# Substitutions in a nanobody against a ladderlectin-like protein

The target was a ladderlectin-like protein from Percomorphaceae.

Target sequence: MIGASKAQEIVCPEGWTRFQGRCYYYNTEALTWPEADANCAGLEASLVSIHSPQEYTFLFQQVPVNGISATWLGGFYLEGEWMWLDGSWFYQGFFAEPSPYNTNPCLSVFSSDGWINYNCNQYFPSFCVKAALSHTGQTE

Starting nanobody, numbered sequentially rather than by an antibody scheme: EVQLQASGGGLVQAGGSLRLSCAASRSSFRILLMGWYRQAPGKQRELVASILLNRTTKYPDSVKGRFAISRDNAENTVYLQMNSLKPEDTAVYYCNTKDVFSTEFWGQGTQVTVSS

This is the structural model for those sequences.
Amino acid sequence: MIGASKAQEIVCPEGWTRFQGRCYYYNTEALTWPEADANCAGLEASLVSIHSPQEYTFLFQQVPVNGISATWLGGFYLEGEWMWLDGSWFYQGFFAEPSPYNTNPCLSVFSSDGWINYNCNQYFPSFCVKAALSHTGQTE
Amino acid sequence: EVQLQASGGGLVQAGGSLRLSCAASRSSFRILLMGWYRQAPGKQRELVASILLNRTTKYPDSVKGRFAISRDNAENTVYLQMNSLKPEDTAVYYCNTKDVFSTEFWGQGTQVTVSS
């Protein structure tokens, strides 16, 4: 008896928004970057990695229009390299106007201008991301 | 405050192998970089290997190809497999961690002695 319910998959938890096989959550609580990292981990997710202009545009549209200046992403600079917390490949070409990396090693997005790096003790909202799960093999 | 507990040192003949391990205590922040350094008497402490959260590694030329670093992110533990050991590898080996603020925490060290 292997009657699979087709709870097909592309379903995000309540409060999360789907884009291209992933679920995204905008946390309006302003947190430092390490606190935002811990928050996403507690939701079984990660601070966001971004891999295309379409993904960037989608995420930016989720930011409230009323002037929140920046939103934390999962990018960080350490030992001479920018990286995503989820281990995916980091493309630097989206930087708008980078600040000195050693004093501003945490990545955010600001308005339509691309990546902005900041001191990790700033308090910003954040994006969390996780794979959209399907128990019938959608994530395979 | 991260506390680091290193182990696995000892006496070994040249050409032999050792495996070091270092467990970091749980704390309220994520450990982004883990590494091994060594210090021989009369010399400055030097990097031996480092590994980032995404498992990207760095080695100086003096150990490249002989030493391998790895990490277990669930246990906050870093390992150093040392092969083809030479007398010049004799030193105290220290593990360390670094967070996004570049704050470093250091273990007590474990002695490695390579006899000729």

All structures and binding effects described here were computed, not measured.

## Arginine in place of Leu33

Arginine in place of Leu33, in CDR1, was predicted to leave binding about the same. Leucine had rested against the target's Glu79, and arginine kept that contact while adding a salt bridge. The nanobody's Lys98 already paired with Glu79, so another positive charge may have had little to offer. The starting design remained the current lead.

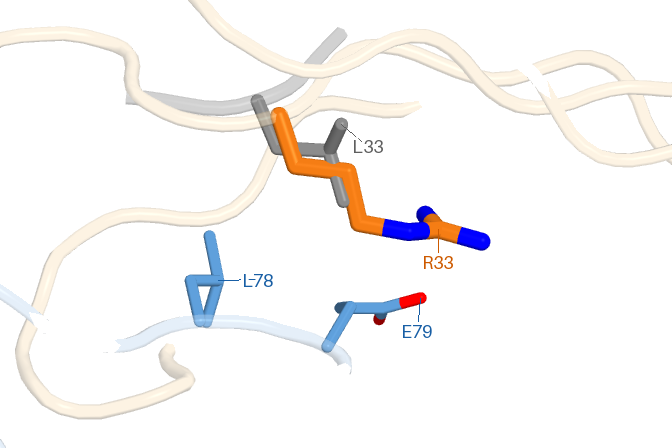
Arginine in place of Leu33 near Leu78 and Glu79, with the old side chain gray, the new one orange and target residues blue. In every panel, a dashed line is a polar contact in that particular model; a bond that most other predictions lack is treated as absent in the text.

## Tyrosine in place of Leu53, valine in place of Asp99

Predicted affinity dropped with tyrosine in place of Leu53 (CDR2) and valine in place of Asp99 (CDR3). Leu53 had lain against the target's Leu85, while Asp99 only grazed its Leu78. The mutant could not be placed reliably on the target, leaving no new contacts to interpret, and neither substitution was kept.

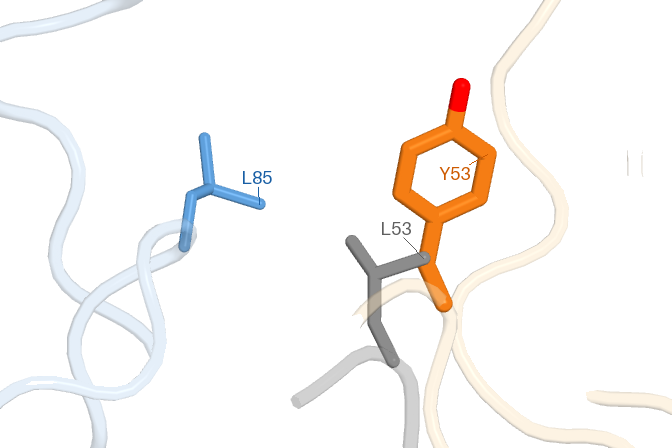
Tyrosine in place of Leu53, beside the target's Leu85.

## Proline in place of Thr56, valine in place of Thr57

With proline in place of Thr56 and valine in place of Thr57, both in CDR2, modelled affinity rose sharply. A faint contact with the target's Glu81 passed from position 56 to 57, and the nanobody's Leu52 gained packing against the target's Phe76. Such small changes hardly explained the gain, though the pair may have steadied the loop. This mutant became the current lead.

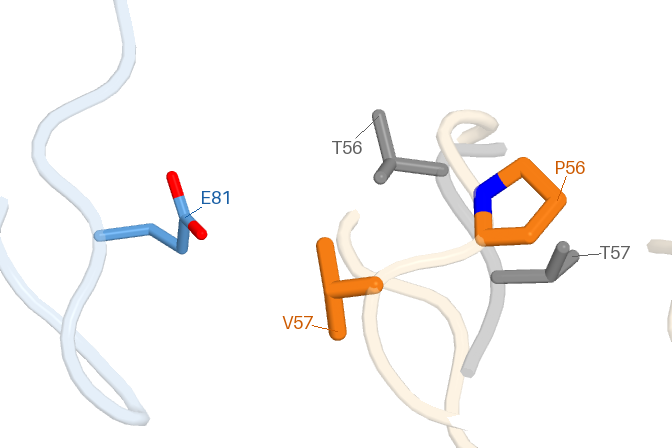
Proline in place of Thr56 and valine in place of Thr57, near the target's Glu81.

## Histidine in place of Leu33, threonine in place of Leu52

The mutant with histidine in place of Leu33 and threonine in place of Leu52 showed improved predicted binding. Threonine kept leucine's contacts with the target's Phe76 and Met83 but gave up Leu78, which histidine now reached along with Glu79. In CDR1, Phe29, Arg30 and Leu32 gained contacts with the target's Glu35, Leu85 and Trp33, respectively. The two loops may have shared the surface better, although neither substitution could be credited alone. Both entered the current lead.

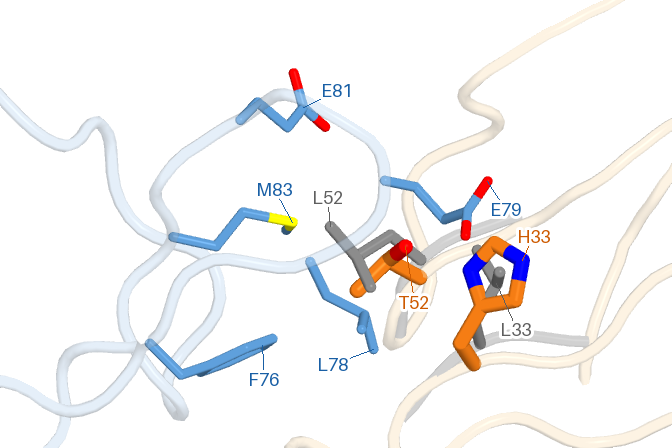
Histidine in place of Leu33 and threonine in place of Leu52, with the target's Phe76, Leu78, Glu79 and Met83.

## Isoleucine in place of Val100

Isoleucine in place of Val100, in CDR3, was expected to make binding neither stronger nor weaker. Both side chains met the target's Trp33, Phe76, Cys106 and Cys120, so the extra carbon found no new partner. The recently gained contacts of Phe29, Arg30 and Leu32 slipped away without evident cost. Valine stayed.

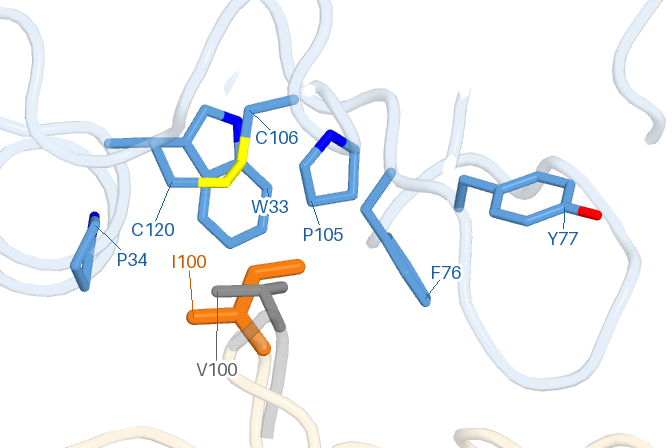
Isoleucine in place of Val100, among the target's Trp33, Phe76, Cys106 and Cys120.

## Isoleucine in place of Thr52, glycine in place of Asp99

Computed affinity was reduced after putting isoleucine in place of Thr52 and glycine in place of Asp99. Isoleucine added the target's Leu78 and Glu79 to threonine's partners, while the nanobody's Lys98 lost Leu78. Glycine, like aspartate, only brushed Leu78. Crowding at 52 or a looser CDR3 could have been responsible, and the pair was dropped.

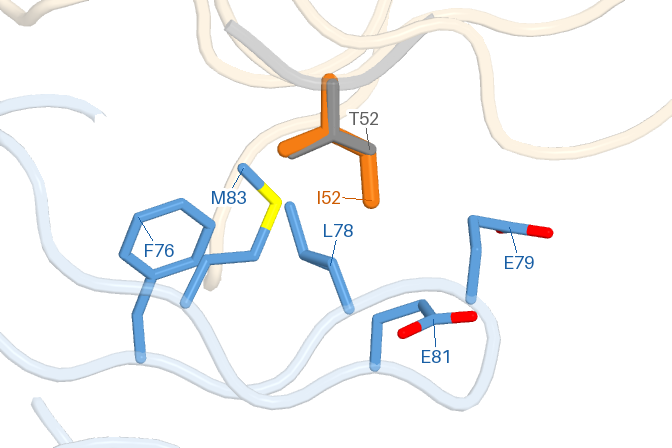
Isoleucine in place of Thr52, with the target's Phe76, Leu78, Glu79 and Met83.

## Tyrosine in place of Phe101

For tyrosine in place of Phe101, in CDR3, predicted affinity stayed level with the current lead. The ring still lay against the target's Pro34, Cys120 and Asn121, and now made a hydrogen bond to Asn121, while the nanobody's Lys98 lost Leu78. The bond may merely have replaced one to water. Phenylalanine was retained.

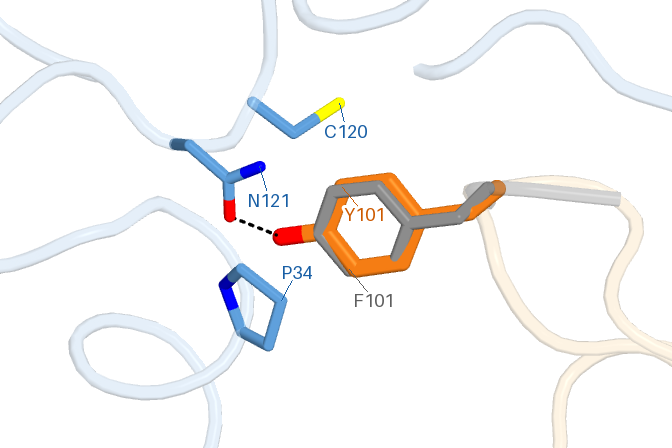
Tyrosine in place of Phe101, against the target's Pro34, Cys120 and Asn121.

## Arginine in place of Ser102

The mutant with arginine in place of Ser102, in CDR3, showed essentially unchanged modelled binding. Serine had no stable partner, whereas arginine touched and hydrogen-bonded to the target's Asn102, and the nanobody's Val100 picked up the target's Pro105. Restraining such a flexible side chain may have cancelled the benefit. Serine stayed.

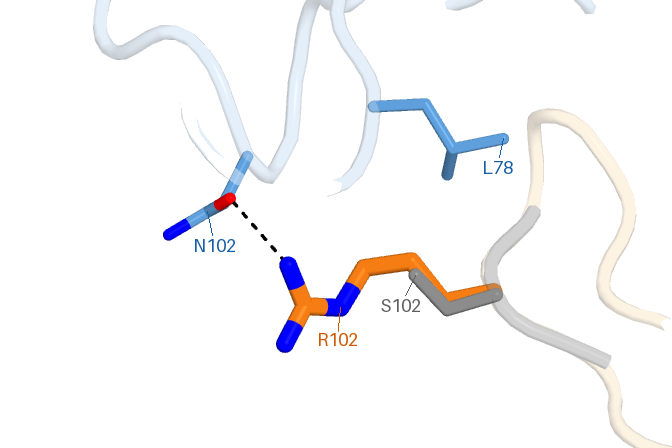
Arginine in place of Ser102, with the target's Leu78 and Asn102.

## Aspartate in place of Leu32, tryptophan in place of Phe101

Aspartate in place of Leu32 (CDR1) and tryptophan in place of Phe101 were together predicted to make binding much weaker. No dependable pose emerged. Leu32 had sat against the target's Trp33, Phe76 and Leu78, a greasy setting that would suit a carboxylate poorly, though the larger ring at 101 could also have contributed. Both were discarded.

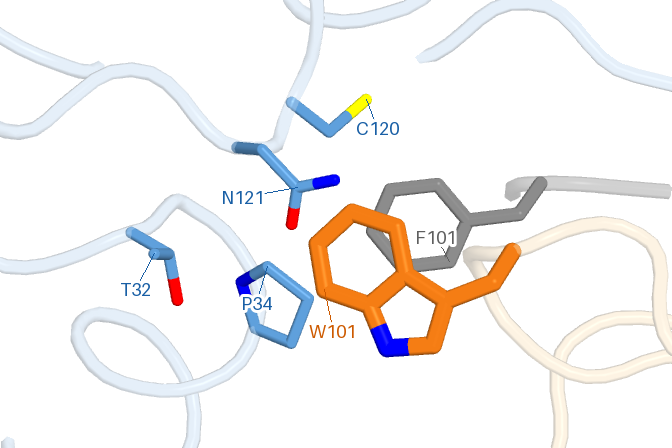
Tryptophan in place of Phe101, laid onto the earlier design's pose near the target's Pro34, Cys120 and Asn121.

## Alanine in place of Leu53, tyrosine in place of Ser102

Predicted affinity was greatly reduced with alanine in place of Leu53 and tyrosine in place of Ser102. Leucine had fitted against the target's Phe76, Met83 and Leu85, but alanine lost Phe76 and only skimmed Met83, Trp84, Leu85 and Gly87. Tyrosine hydrogen-bonded to the backbone of the target's Tyr77 and Pro105 and lay against Leu78, Pro105 and Cys120.

Elsewhere in the nanobody, Val100 gained the target's Pro34, Phe29 lost Pro34 and Glu35, and Lys98 lost its packing against Glu79. A gap at 53 plausibly outweighed the new contacts, but tyrosine was never tested alone. The current lead stood.

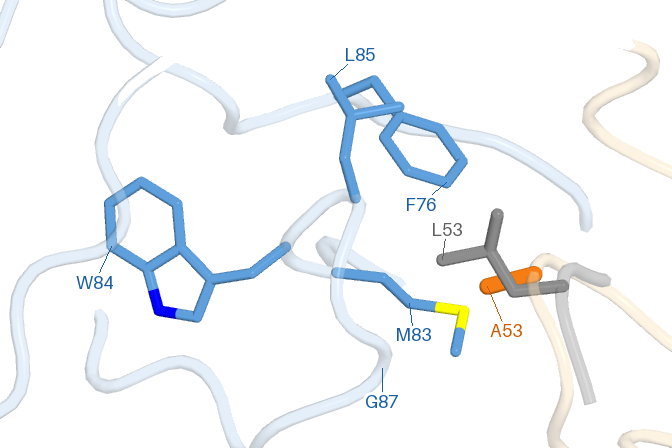
Alanine in place of Leu53, facing the target's Phe76, Met83 and Leu85.

## Phenylalanine in place of Leu53

With phenylalanine in place of Leu53, computed affinity fell steeply. The mutant had no trustworthy pose, so leucine stayed. Since both residues are hydrophobic, the space between the target's Phe76, Met83 and Leu85 seemed to demand a particular shape, which a rigid ring lacked.

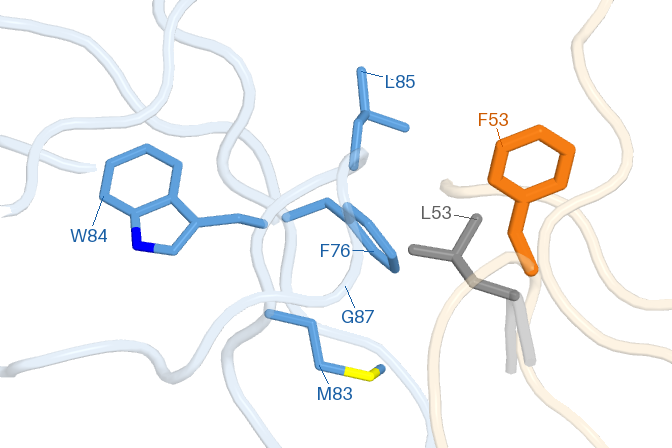
Phenylalanine in place of Leu53, near the target's Phe76, Met83 and Leu85.

## Phenylalanine in place of Thr52, methionine in place of Leu53

The mutant with phenylalanine in place of Thr52 and methionine in place of Leu53 showed much poorer predicted binding. It too lacked a reliable pose. Both original residues had leaned on the target's Phe76 and Met83, where a ring beside a longer chain may not have fitted. The blame could not be divided, and neither was kept.

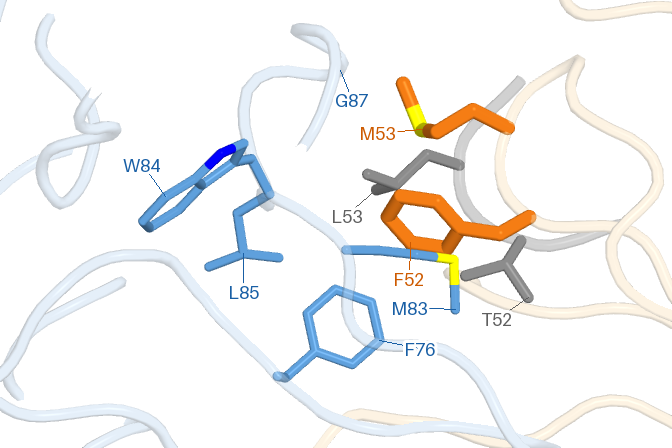
Phenylalanine in place of Thr52 and methionine in place of Leu53, by the target's Phe76, Met83 and Leu85.

## Threonine in place of Leu53

Threonine in place of Leu53 was expected to weaken binding. It held the target's Phe76 and Leu85 but lost Met83, and the nanobody's Arg30, Leu32 and Lys98 each shed some packing. Shorter and more polar, threonine probably filled this hydrophobic site less well. Leucine remained.

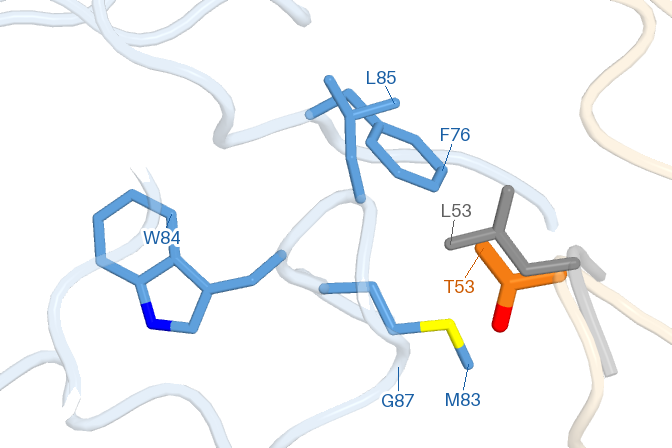
Threonine in place of Leu53, with the target's Phe76, Met83 and Leu85.

## Proline in place of Asp99

Modelled affinity was sharply reduced by proline in place of Asp99. Aspartate's own faint contact with the target's Leu78 vanished, and the neighboring Val100 and Phe101 lost the target's Cys106 and Asn121, respectively. This suggested that Asp99 helped shape CDR3, consistent with the earlier valine and glycine double mutants. Aspartate was retained.

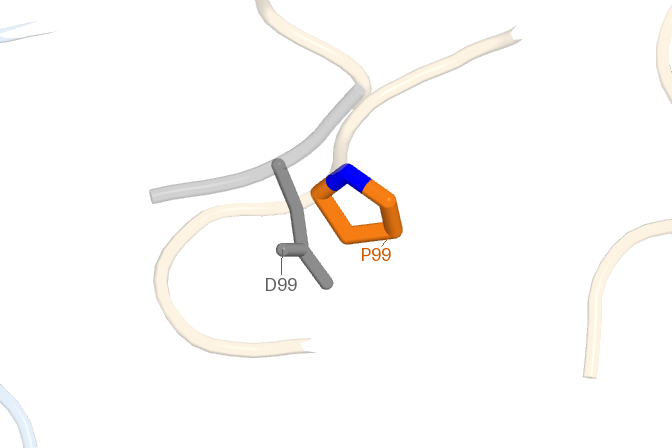
Proline in place of Asp99, with no target residue close enough to be drawn.

## Alanine in place of Thr52

For alanine in place of Thr52, predicted affinity fell far below the current lead. Alanine still touched the target's Met83 but no longer reached Phe76, and the nanobody's Lys98 lost Leu78. Together with the bulkier replacements, this hinted at a narrow size window. Threonine stayed.

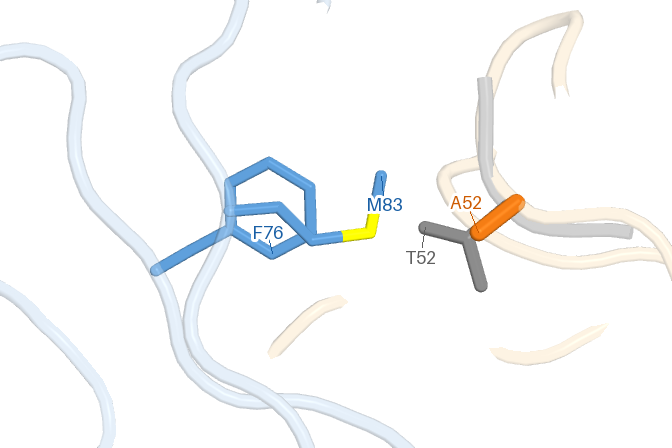
Alanine in place of Thr52, beside the target's Phe76 and Met83.

## Valine in place of Leu32

The mutant with valine in place of Leu32 showed greatly reduced computed binding. It could not be positioned with confidence and was set aside. Valine is hydrophobic but shorter, so leucine's reach toward the target's Trp33, Phe76 and Leu78 probably mattered as well as its chemistry.

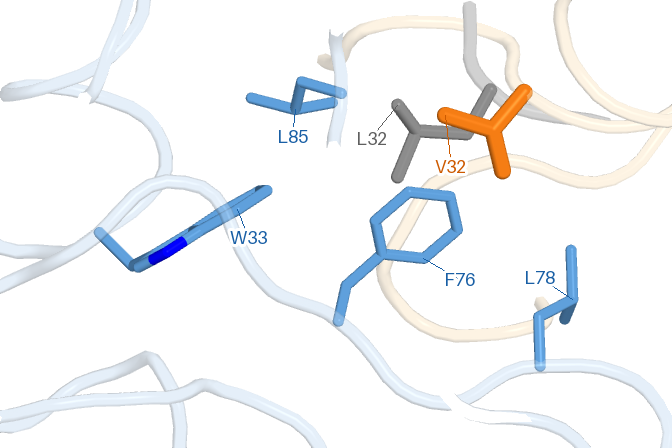
Valine in place of Leu32, near the target's Trp33, Phe76 and Leu78.

## Isoleucine in place of Phe29

Isoleucine in place of Phe29, in CDR1, was predicted to make binding stronger. Phenylalanine had touched the target's Pro34 and Glu35, while isoleucine kept only Pro34. The nanobody's Arg30, Leu32 and Lys98 also lost some packing, so the contacts did not explain the gain. This mutant became the current lead.

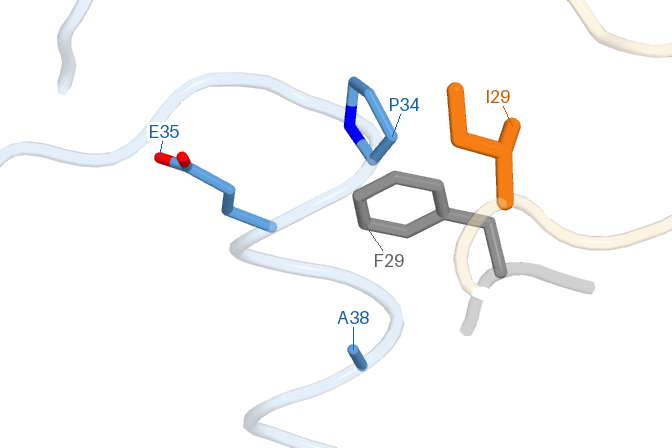
Isoleucine in place of Phe29, near the target's Pro34, Glu35 and Ala38.

## The resulting design

The best design overall carried Ile29, His33, Thr52, Pro56 and Val57. Its interface was modelled with confidence, and it was predicted to bind far better than the starting nanobody.

Final sequence: EVQLQASGGGLVQAGGSLRLSCAASRSSIRILHMGWYRQAPGKQRELVASITLNRPVKYPDSVKGRFAISRDNAENTVYLQMNSLKPEDTAVYYCNTKDVFSTEFWGQGTQVTVSS

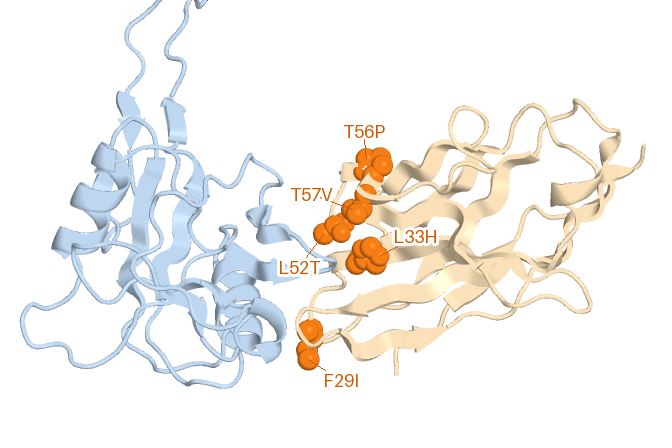
The whole final complex, with the target pale blue, the nanobody pale orange and side chains that differ from the start as orange spheres.

## What this target wanted from a binder

The predictions favored closely fitted side chains over the target's hydrophobic Phe76, Leu78, Met83 and Leu85: leucine at nanobody positions 32 and 53, and threonine at 52, which arrived with His33. Against the target's Trp33, Pro34, Cys120 and Asn121, they accepted valine or isoleucine at 100 and phenylalanine or tyrosine at 101, and preferred isoleucine to phenylalanine at 29. They also favored the Pro56 and Val57 pair, and keeping Asp99, despite little direct contact.

The nanobody's Arg30, Arg55 and Lys98 formed modelled salt bridges with the target's Asp37, Glu81 and Glu79, respectively, though none was tested by substitution. Extra polar contacts from positions 33, 101 or 102 brought no predicted gain. The predictions argued most strongly against shortening 32 or 52, putting a ring at 53, and placing proline at 99.